# Nanobody variants against a Eubacteriales flavodoxin-like domain-containing protein

The surface covered by the binder was a patch of helices and loops on a flavodoxin-like domain-containing protein from Eubacteriales, where aromatic and methionine side chains lay among charged ones. The binder was a 119-residue nanobody (VHH) that met this patch with its three CDR loops and part of its framework. Every structure and binding effect described here was computed, not measured.

Target sequence: MDYMVVYSSKTGNTKKIATEIFSALPGMSKDMQSMEEYRGKDAEIFFIGFWVNRGTCDISVIDMLSELHGKKVALFGTCGMGREAAYFRSIEQKVNVWIPDDCEYLGTFLCQGKMPMQVRENYEIPMEDPERELWRKKMLRNFDEGLFHPNEEDLRQARMFVEQVLKKC

Starting nanobody: QLQLVETGGGLVKPGGSLRLSCVVSGFTYDGDPQAWVRQAPGKELEWVSSIMDVLGFIYYEDSVKGRFTISTDNAKNTLYLQMSSLKPEDTAVYYCARTDVANPSRVYWGQGTQVTVSS

This is the structural model for those sequences.
């Protein structure tokens, strides 16, 4: 099989990107599975998706990466926190170290995603200290900006990422 | 168990410099806001400076702007406060603090380090 898309998603953000990547992949020799469904179905090129949890991926992503042997691997993910290029680069570096040495790393695509409203609710109480109130408001703005992500531009960028990955093959 | 330990305090003359360090041990999260908080004798806690890399956020209280610099070294799990042009009114116990980004009512505190600015 040519392509396998496997994703770990908590709130549907990463699944939305995974679906767009799967649709953009050429031909019929492809499949898409959640991390919970995946049982080792083989392919030449893996697209592995994760949601960012406190600067890194969840352990199921690490476990899956550790089992790959001699494959080509592209990563994708969604992040509810921040849009800073340095932070996204840090996430990429923390996840790609788990790609085995005999695998070829083809790159990472990250975009913003919607955070759970439960986390936003923890920021609704004003803080007494002016400093803490400033970053609380910045966190609320980040949550609200993320409400509409992944958006159509994010999906377009995911399709461009597929093209970039395939050019390396 | 998360522990925060401050070092680098001491006695310094007005106009002098100190660098405070806060070493974190235990499990930490990259997105947590980190801060320096001080308490002068007979005063309430004052949030002096904070940093949150994930959002590109750095804050300084007005009285320390241009004199204090907050920074991190994530490889060493260490938060720094470089203090220069110290004044007697900077005399305080300085605490590092780390806020759980997922539950911001949860704040972890160090035990503090004394800074005394006196001639």
């Amino acid at each position: 099989m040519d392509y396998m898309v496997v994703y770990s998603s908590k709130t549907g953000n990463t699944k939305k990107i995974a679906t767009e990547i799967f649709s953009a992949l050429p031909g019929m020799s492809k499949d898409m599975q959640s991390m919970e469904e995946y049982r080792g179905k083989d392919a030449e090129i893996f697209f592995i998706g994760f949601w960012v949890n406190r600067g890194t991926c969840d352990i199921s992503v690490i476990d899956m990466l550790s089992e790959l042997h001699g494959k080509k691997v592209a990563l994708f993910g969604t992040c509810g926190m921040g849009r800073e290029a340095a932070y996204f680069r840090s996430i990429e570096q923390k996840v790609n170290v788990w790609i085995p040495d005999d695998c070829e790393y083809l790159g990472t695509f990250l975009c913003q995603g919607k955070m759970p409203m439960q986390v936003r609710e923890n920021y609704e109480i004003p803080m007494e200290d002016p400093e803490r109130e400033l970053w609380r408001k910045k966190m609320l703005r980040n949550f609200d900006e993320g409400l509409f992500h992944p958006n159509e531009e994010d999906l377009r960028q995911a399709r461009m990422f597929v093209e970039q990955v395939l050019k390396k093959c | 168990q998360l522990q925060l330990v401050e070092t680098g305090g001491g006695l310094v003359k007005p106009g002098g410099s100190l660098r405070l360090s806060c070493v974190v041990s235990g499990f930490t999260y990259d997105g947590d806001p980190q801060a320096w908080v001080r308490q002068a004798p007979g005063k309430e806690l004052e949030w002096v400076s904070s940093i949150m890399d994930v959002l590109g956020f750095i804050y300084y209280e007005d009285s320390v702007k241009g004199r204090f610099t907050i920074s991190t070294d994530n490889a060493k799990n260490t938060l720094y406060l470089q203090m220069s042009s110290l004044k007697p009114e900077d005399t305080a116990v300085y605490y590092c603090a780390r806020t759980d980004v997922a539950n911001p009512s949860r704040v972890y505190w160090g035990q503090g380090t004394q800074v005394t600015v006196s001639s």

Residues are numbered sequentially along each chain, not by an antibody scheme. All mutations were in the binder, and each candidate was built from and compared with the current lead, the best design up to that point.

1. What V101W/P104W did was reduce predicted binding. In the starting CDR3, Val101 lay against target Met81 and made a backbone hydrogen bond to target Tyr123. Binder Pro104 rested on target Asn122, Tyr123 and Met127, with its backbone bonded to Arg132. The candidate could not be placed reliably on the target. Two tryptophans may have crowded the loop, but neither could be blamed individually.

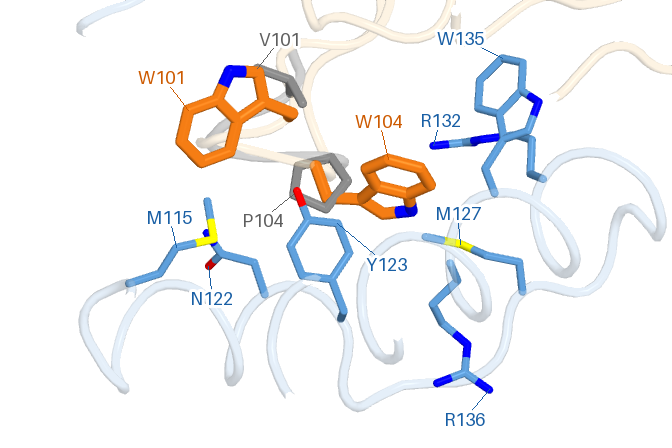
P104W and V101W, with old side chains in gray, new ones in orange and target residues, including Tyr123, Met127 and Trp135, in blue. Here and below, any dashes link polar atoms that lie close in one sampled model; the discussion ignores those that don't recur across predictions.

2. For the binder in complex with the target, V101L/P104I was predicted to be an affinity-reducing change. The same CDR3 positions received aliphatic side chains, chemically reasonable neighbours for target Met81 and Met127. No dependable model of the complex emerged, however, so contacts could not show which mutation was responsible.

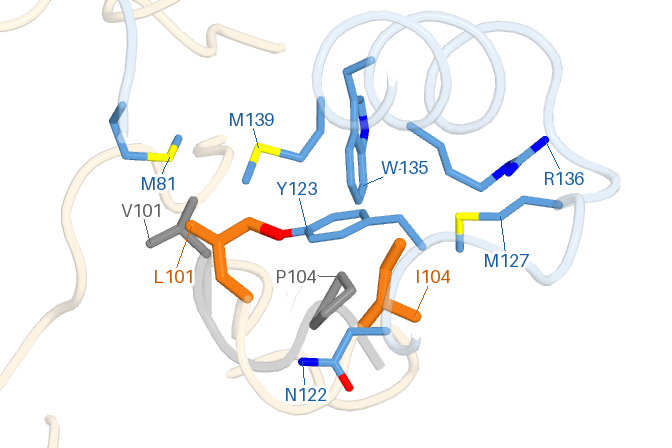
P104I and V101L near target Met81, Tyr123, Met127 and Trp135.

3. V54M/A102L/P104N had as its predicted consequence a large loss in complex formation. In the current lead, CDR2 Val54 touched target Met81 and Tyr87, while CDR3 Ala102 made a backbone hydrogen bond to target Asn122. The candidate's binding geometry was uncertain. A polar asparagine may have suited the largely nonpolar surroundings of binder position 104 poorly, though its effect was not isolated.

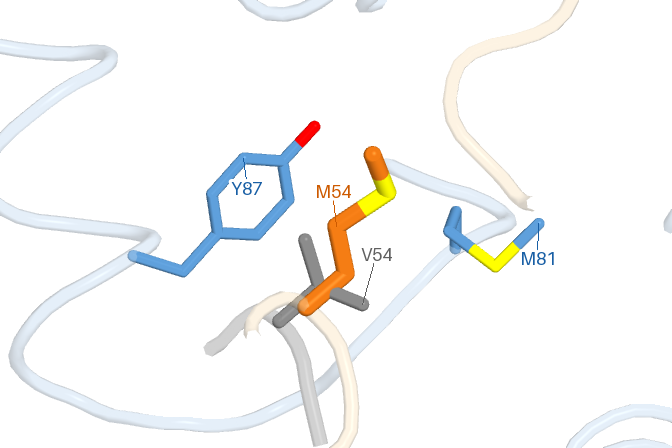
V54M beside target Met81 and Tyr87.

4. With L55F/Y59F/A102I swapped in, the nanobody ended up a far weaker predicted binder. Before mutation, CDR2 Leu55 lay against target Lys138, Met139 and Asn142, and CDR2 Tyr59 against target Glu131 and Leu134. The candidate enlarged the leucine, removed the tyrosine hydroxyl and put a β-branched residue in CDR3. Its placement was too uncertain to tell these effects apart.

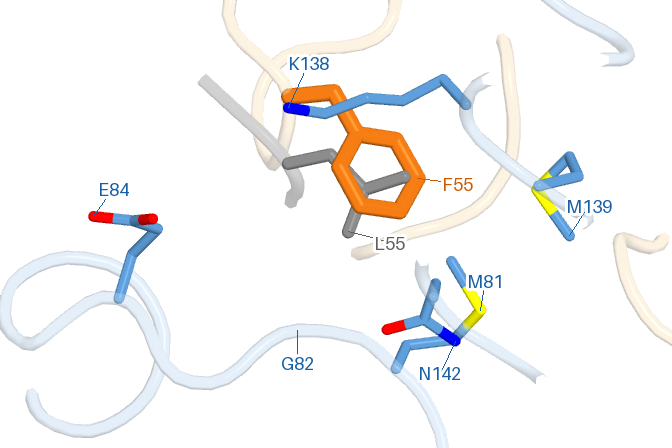
L55F among target Met81, Glu84, Lys138, Met139 and Asn142.

5. Benchmarked against the current lead, D30I/P104Y ranked far lower for predicted binding. It removed the charge with which CDR1 Asp30 had formed a salt bridge to target Lys94, and replaced the compact CDR3 proline with an aromatic residue. Either could have been costly, and no trustworthy new contacts were available to decide between them.

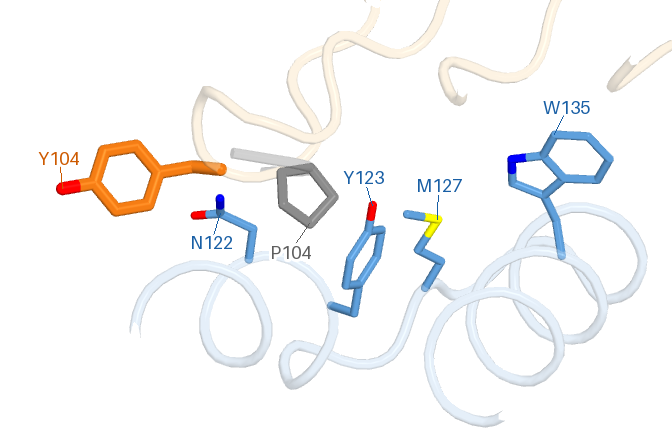
P104Y with target Asn122, Tyr123, Met127 and Trp135.

6. P33F/V54I basically left predicted binding as it was. In CDR1, Phe33 kept the proline's contact with target Trp135 and also reached Arg132. Binder Ile54 touched target Met81 and Tyr87, as valine had. Hydrogen bonds from binder Trp47 to target Asp129 and from binder Ser50 to target Glu131 disappeared, perhaps offsetting the added packing. Neither mutation was kept.

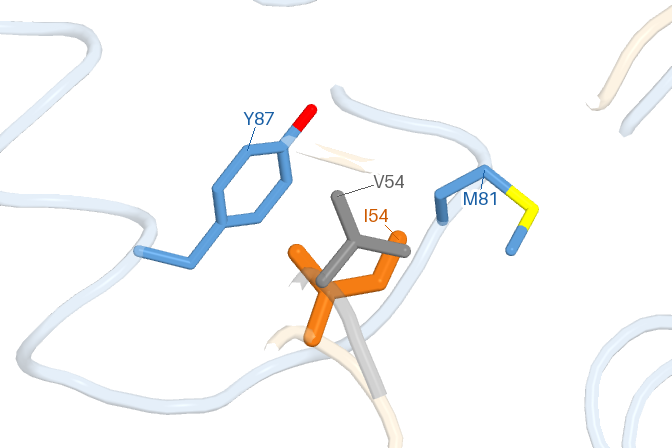
V54I next to target Met81 and Tyr87.

7. In the modelled complex, P104T was a strongly affinity-reducing change. This mutation isolated the CDR3 position where proline had rested on target Asn122, Tyr123 and Met127. The candidate had no reliable bound arrangement, but a small, polar threonine plausibly offered too little hydrophobic surface for that spot. The starting design remained the current lead.

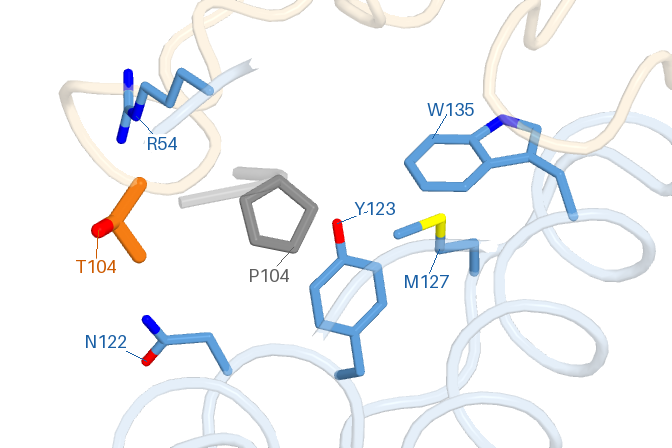
P104T, laid onto the earlier design's pose, with target Asn122, Tyr123, Met127 and Trp135.

8. The computed consequence of A102W for complex formation was a gain. Binder Ala102 had offered only a backbone hydrogen bond to target Asn122. Tryptophan preserved it and spread its ring over target Arg54, Met81, Met115 and Val119, suggesting that alanine had left useful surface uncovered. Elsewhere, binder Tyr29 gained a hydrogen bond to target Tyr87, while binder Trp47 lost its bond to target Asp129 and binder Met52 its contact with target Met139. This candidate became the current lead.

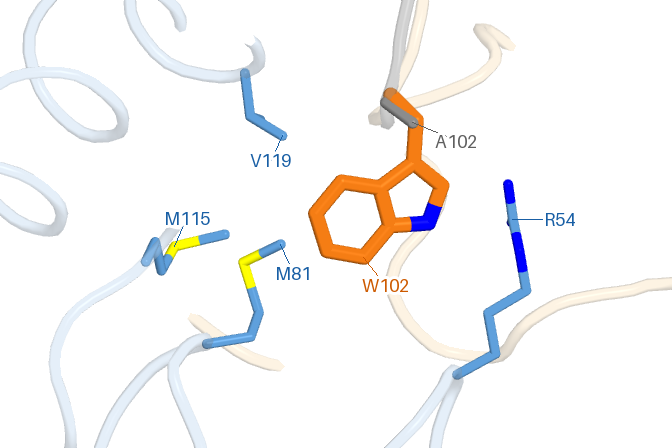
A102W with target Arg54, Met81, Met115 and Val119.

9. Swapping in P33L/Y59F gave a stronger predicted binder. Binder Leu33 lay on target Trp135 as proline had, and binder Phe59 kept the tyrosine's contacts with target Glu131 and Leu134, so the hydroxyl appeared dispensable. Binder Asp30 traded its salt bridge to target Lys94 for contact with target Arg54 and hydrogen bonds to Tyr87 and the Gly55 backbone. Binder Tyr29 lost its bond to target Tyr87, and binder Leu55 its contact with target Met139. These shifts did not clearly explain the gain or assign it to either mutation. Both were carried forward.

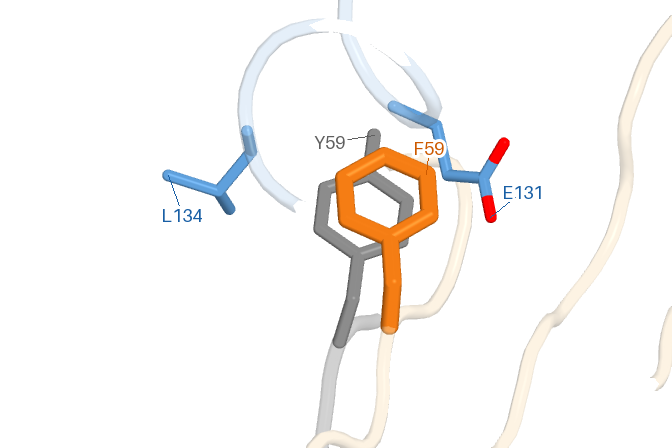
Y59F alongside target Glu131 and Leu134.

10. Set against the current lead, F27I ranked about equally for predicted binding. Both side chains at this CDR1 position touched target Arg54, suggesting that the contact did not require an aromatic ring. Binder Asp30 no longer rested on that arginine, and the mutation was not adopted.

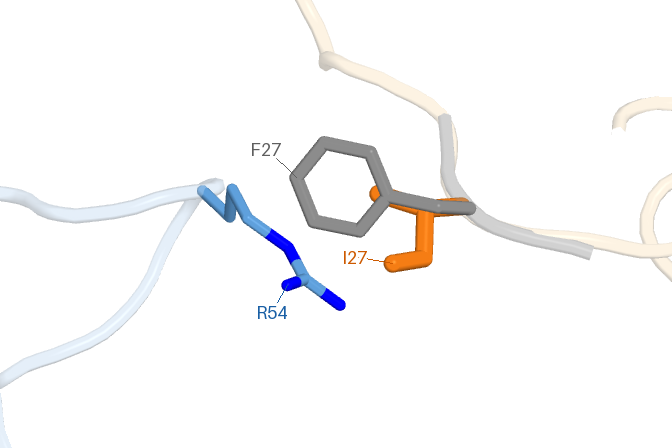
F27I beside target Arg54.

11. What M52F did was leave computed binding about where it had been. In the current lead's model, CDR2 Met52 touched target Trp135 and Met139, and phenylalanine found the same partners. Salt bridges formed from binder Asp30 and Asp100 to target Lys94 and Arg54, respectively, and binder Leu55 regained target Met139. In exchange, binder Phe27 and Asp30 lost contact with target Arg54, and the aspartate's bond to target Gly55 broke. The changes may have balanced, and the current lead stood.

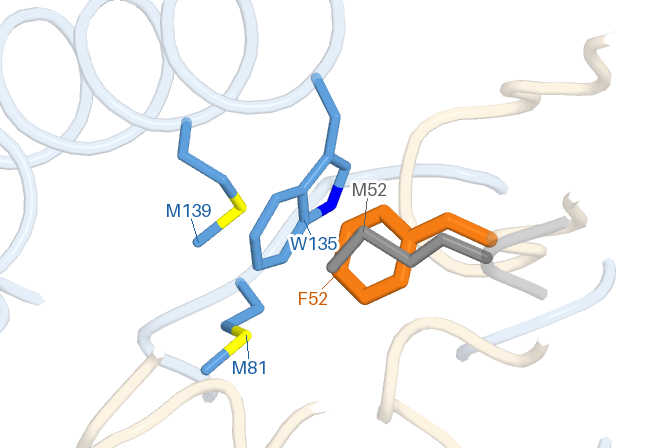
M52F with target Met81, Trp135 and Met139.

12. For the bound nanobody, D30I was predicted to be roughly affinity-neutral. Isoleucine stayed against target Tyr87 but gave up the aspartate's hydrogen bonds to Tyr87 and Gly55 and its contact with Arg54. In CDR3, Asp100 and Trp102 picked up target Arg54 and Val101 picked up target Met81, while Pro104 let go of target Met127 and Arg132. The polar contacts of binder position 30 thus seemed replaceable in this background. The mutation was not kept.

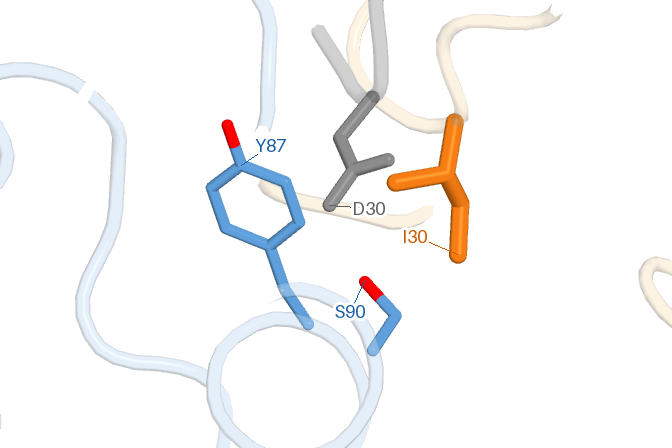
D30I, with the old binder laid onto the new pose, near target Tyr87 and Ser90.

13. L33P/M52A/W102Y brought a predicted gain in complex formation. The restored binder Pro33 and the smaller Ala52 both touched target Trp135, although alanine did not reach Met139. Binder Tyr102 kept the tryptophan's contacts with target Met115, Val119 and Asn122, and also lay against target Arg54 and hydrogen-bonded to its backbone. Binder Val54 reached target Trp135, and binder Asp30 exchanged its hydrogen bonds and its contact with target Arg54 for a bond to target Ser90 and the Lys94 salt bridge. A ring with a polar tip may have suited position 102, but no mutation was tested alone. All three passed into the current lead.

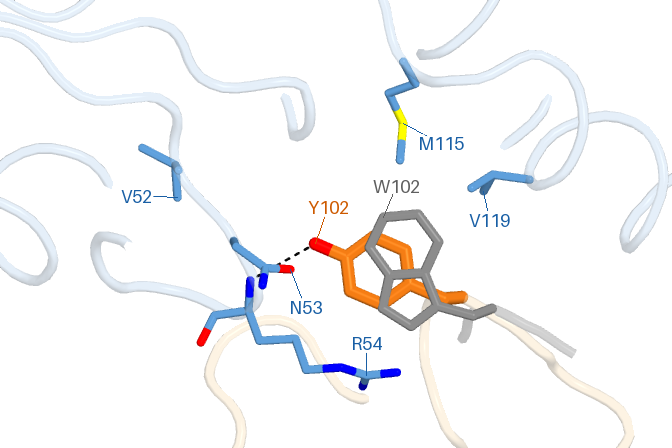
W102Y among target Val52, Asn53, Arg54, Met115 and Val119.

14. With P104I swapped in, the nanobody ended up a stronger predicted binder. Isoleucine retained target Tyr123 and Met127 and extended to Trp135 and Arg136, giving up the proline's contact with Asn122 and its backbone bond to Arg132. Binder Asn103 took over the contact with target Asn122, binder Trp47 gained a backbone hydrogen bond to target Asp129, and binder Asp30 lost target Ser90. Isoleucine and threonine are both β-branched, so the contrast with candidate 7 pointed to hydrophobic reach as the useful property. The loss in candidate 2 may therefore have come from V101L or from the earlier background. P104I was carried forward.

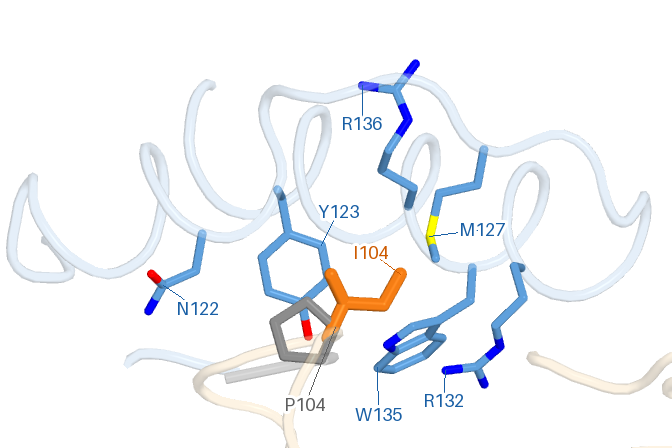
P104I with target Tyr123, Met127, Trp135 and Arg136.

15. Compared with the current lead, F57Y ranked far lower for predicted binding. CDR2 Phe57 had lain along a target helix, against Glu131, Leu134, Trp135 and Lys138, and tyrosine kept only Trp135 and Lys138. Binder Trp47 and Leu55 lost backbone hydrogen bonds to target Asp129 and Lys138, respectively, and the leucine also left target Met81. The added hydroxyl found no bonding partner on the target and may have displaced the ring. Phenylalanine was retained.

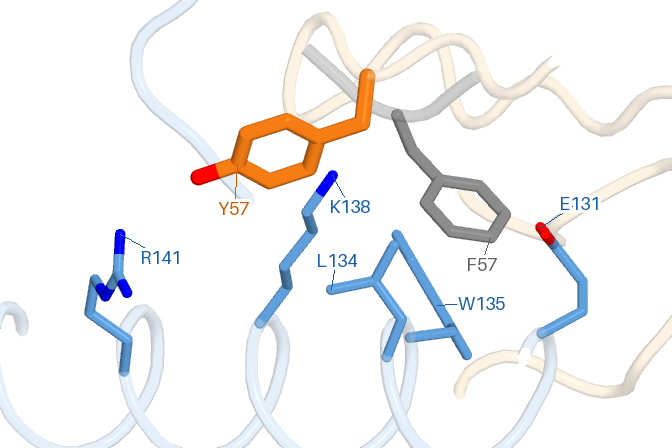
F57Y beside target Glu131, Leu134, Trp135, Lys138 and Arg141.

16. What V54F did was sharply reduce predicted binding. Phenylalanine kept the CDR2 valine's contacts with target Met81, Tyr87 and Trp135, and added Gly82 and Met139. However, binder Leu55 lost its contact with target Met81 and its backbone bond to Lys138, and binder Phe59 came away from target Leu134. Since isoleucine had been tolerated in candidate 6, the ring was probably too bulky to fit without disturbing the rest of CDR2. Valine stayed.

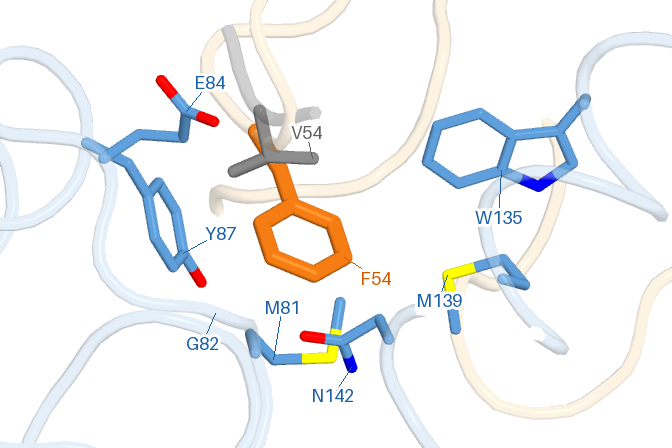
V54F among target Met81, Gly82, Tyr87, Trp135 and Met139.

The best design overall was candidate 14, which differed from the start by M52A/Y59F/A102Y/P104I. It ranked far above the start for predicted binding, and its interface was modelled with confidence.

Final nanobody: QLQLVETGGGLVKPGGSLRLSCVVSGFTYDGDPQAWVRQAPGKELEWVSSIADVLGFIFYEDSVKGRFTISTDNAKNTLYLQMSSLKPEDTAVYYCARTDVYNISRVYWGQGTQVTVSS

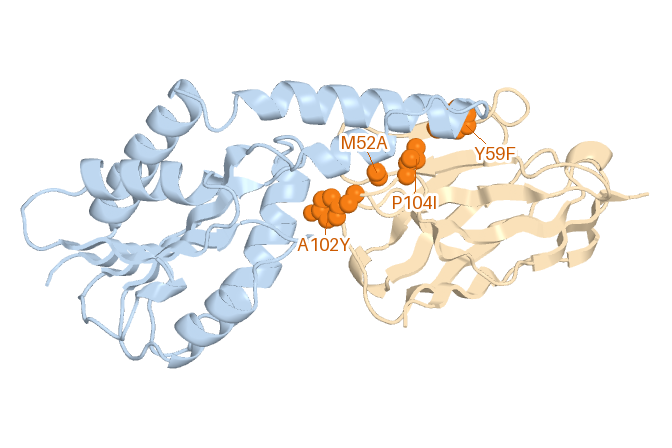
The whole final complex, with the target in pale blue, the binder in pale orange and the side chains that differ from the start as orange spheres.

Against this target, the predictions favored a binder that surrounded target Trp135 with nonpolar side chains, here Pro33, Val54, Leu55, Phe57, Val101 and Ile104. In CDR3 they favored an aromatic residue at 102, covering target Met115 and Val119, and isoleucine at 104, against target Tyr123 and Met127. In CDR2 they favored a modest aliphatic residue at 54 and phenylalanine at 57. Polar contacts completed the interface, with binder Asp30, Ser50, Thr99 and Asp100 meeting target Lys94, Glu131, Arg132 and Arg54, respectively. Binder positions 27, 30, 33 and 52 appeared comparatively tolerant. The changes most clearly disfavored were threonine at 104, tyrosine at 57 and phenylalanine at 54. Larger residues at 101, leucine or isoleucine at 102, and asparagine or aromatic residues at 104 also appeared in weaker predicted binders, but only alongside other mutations, so the case for avoiding them was less certain.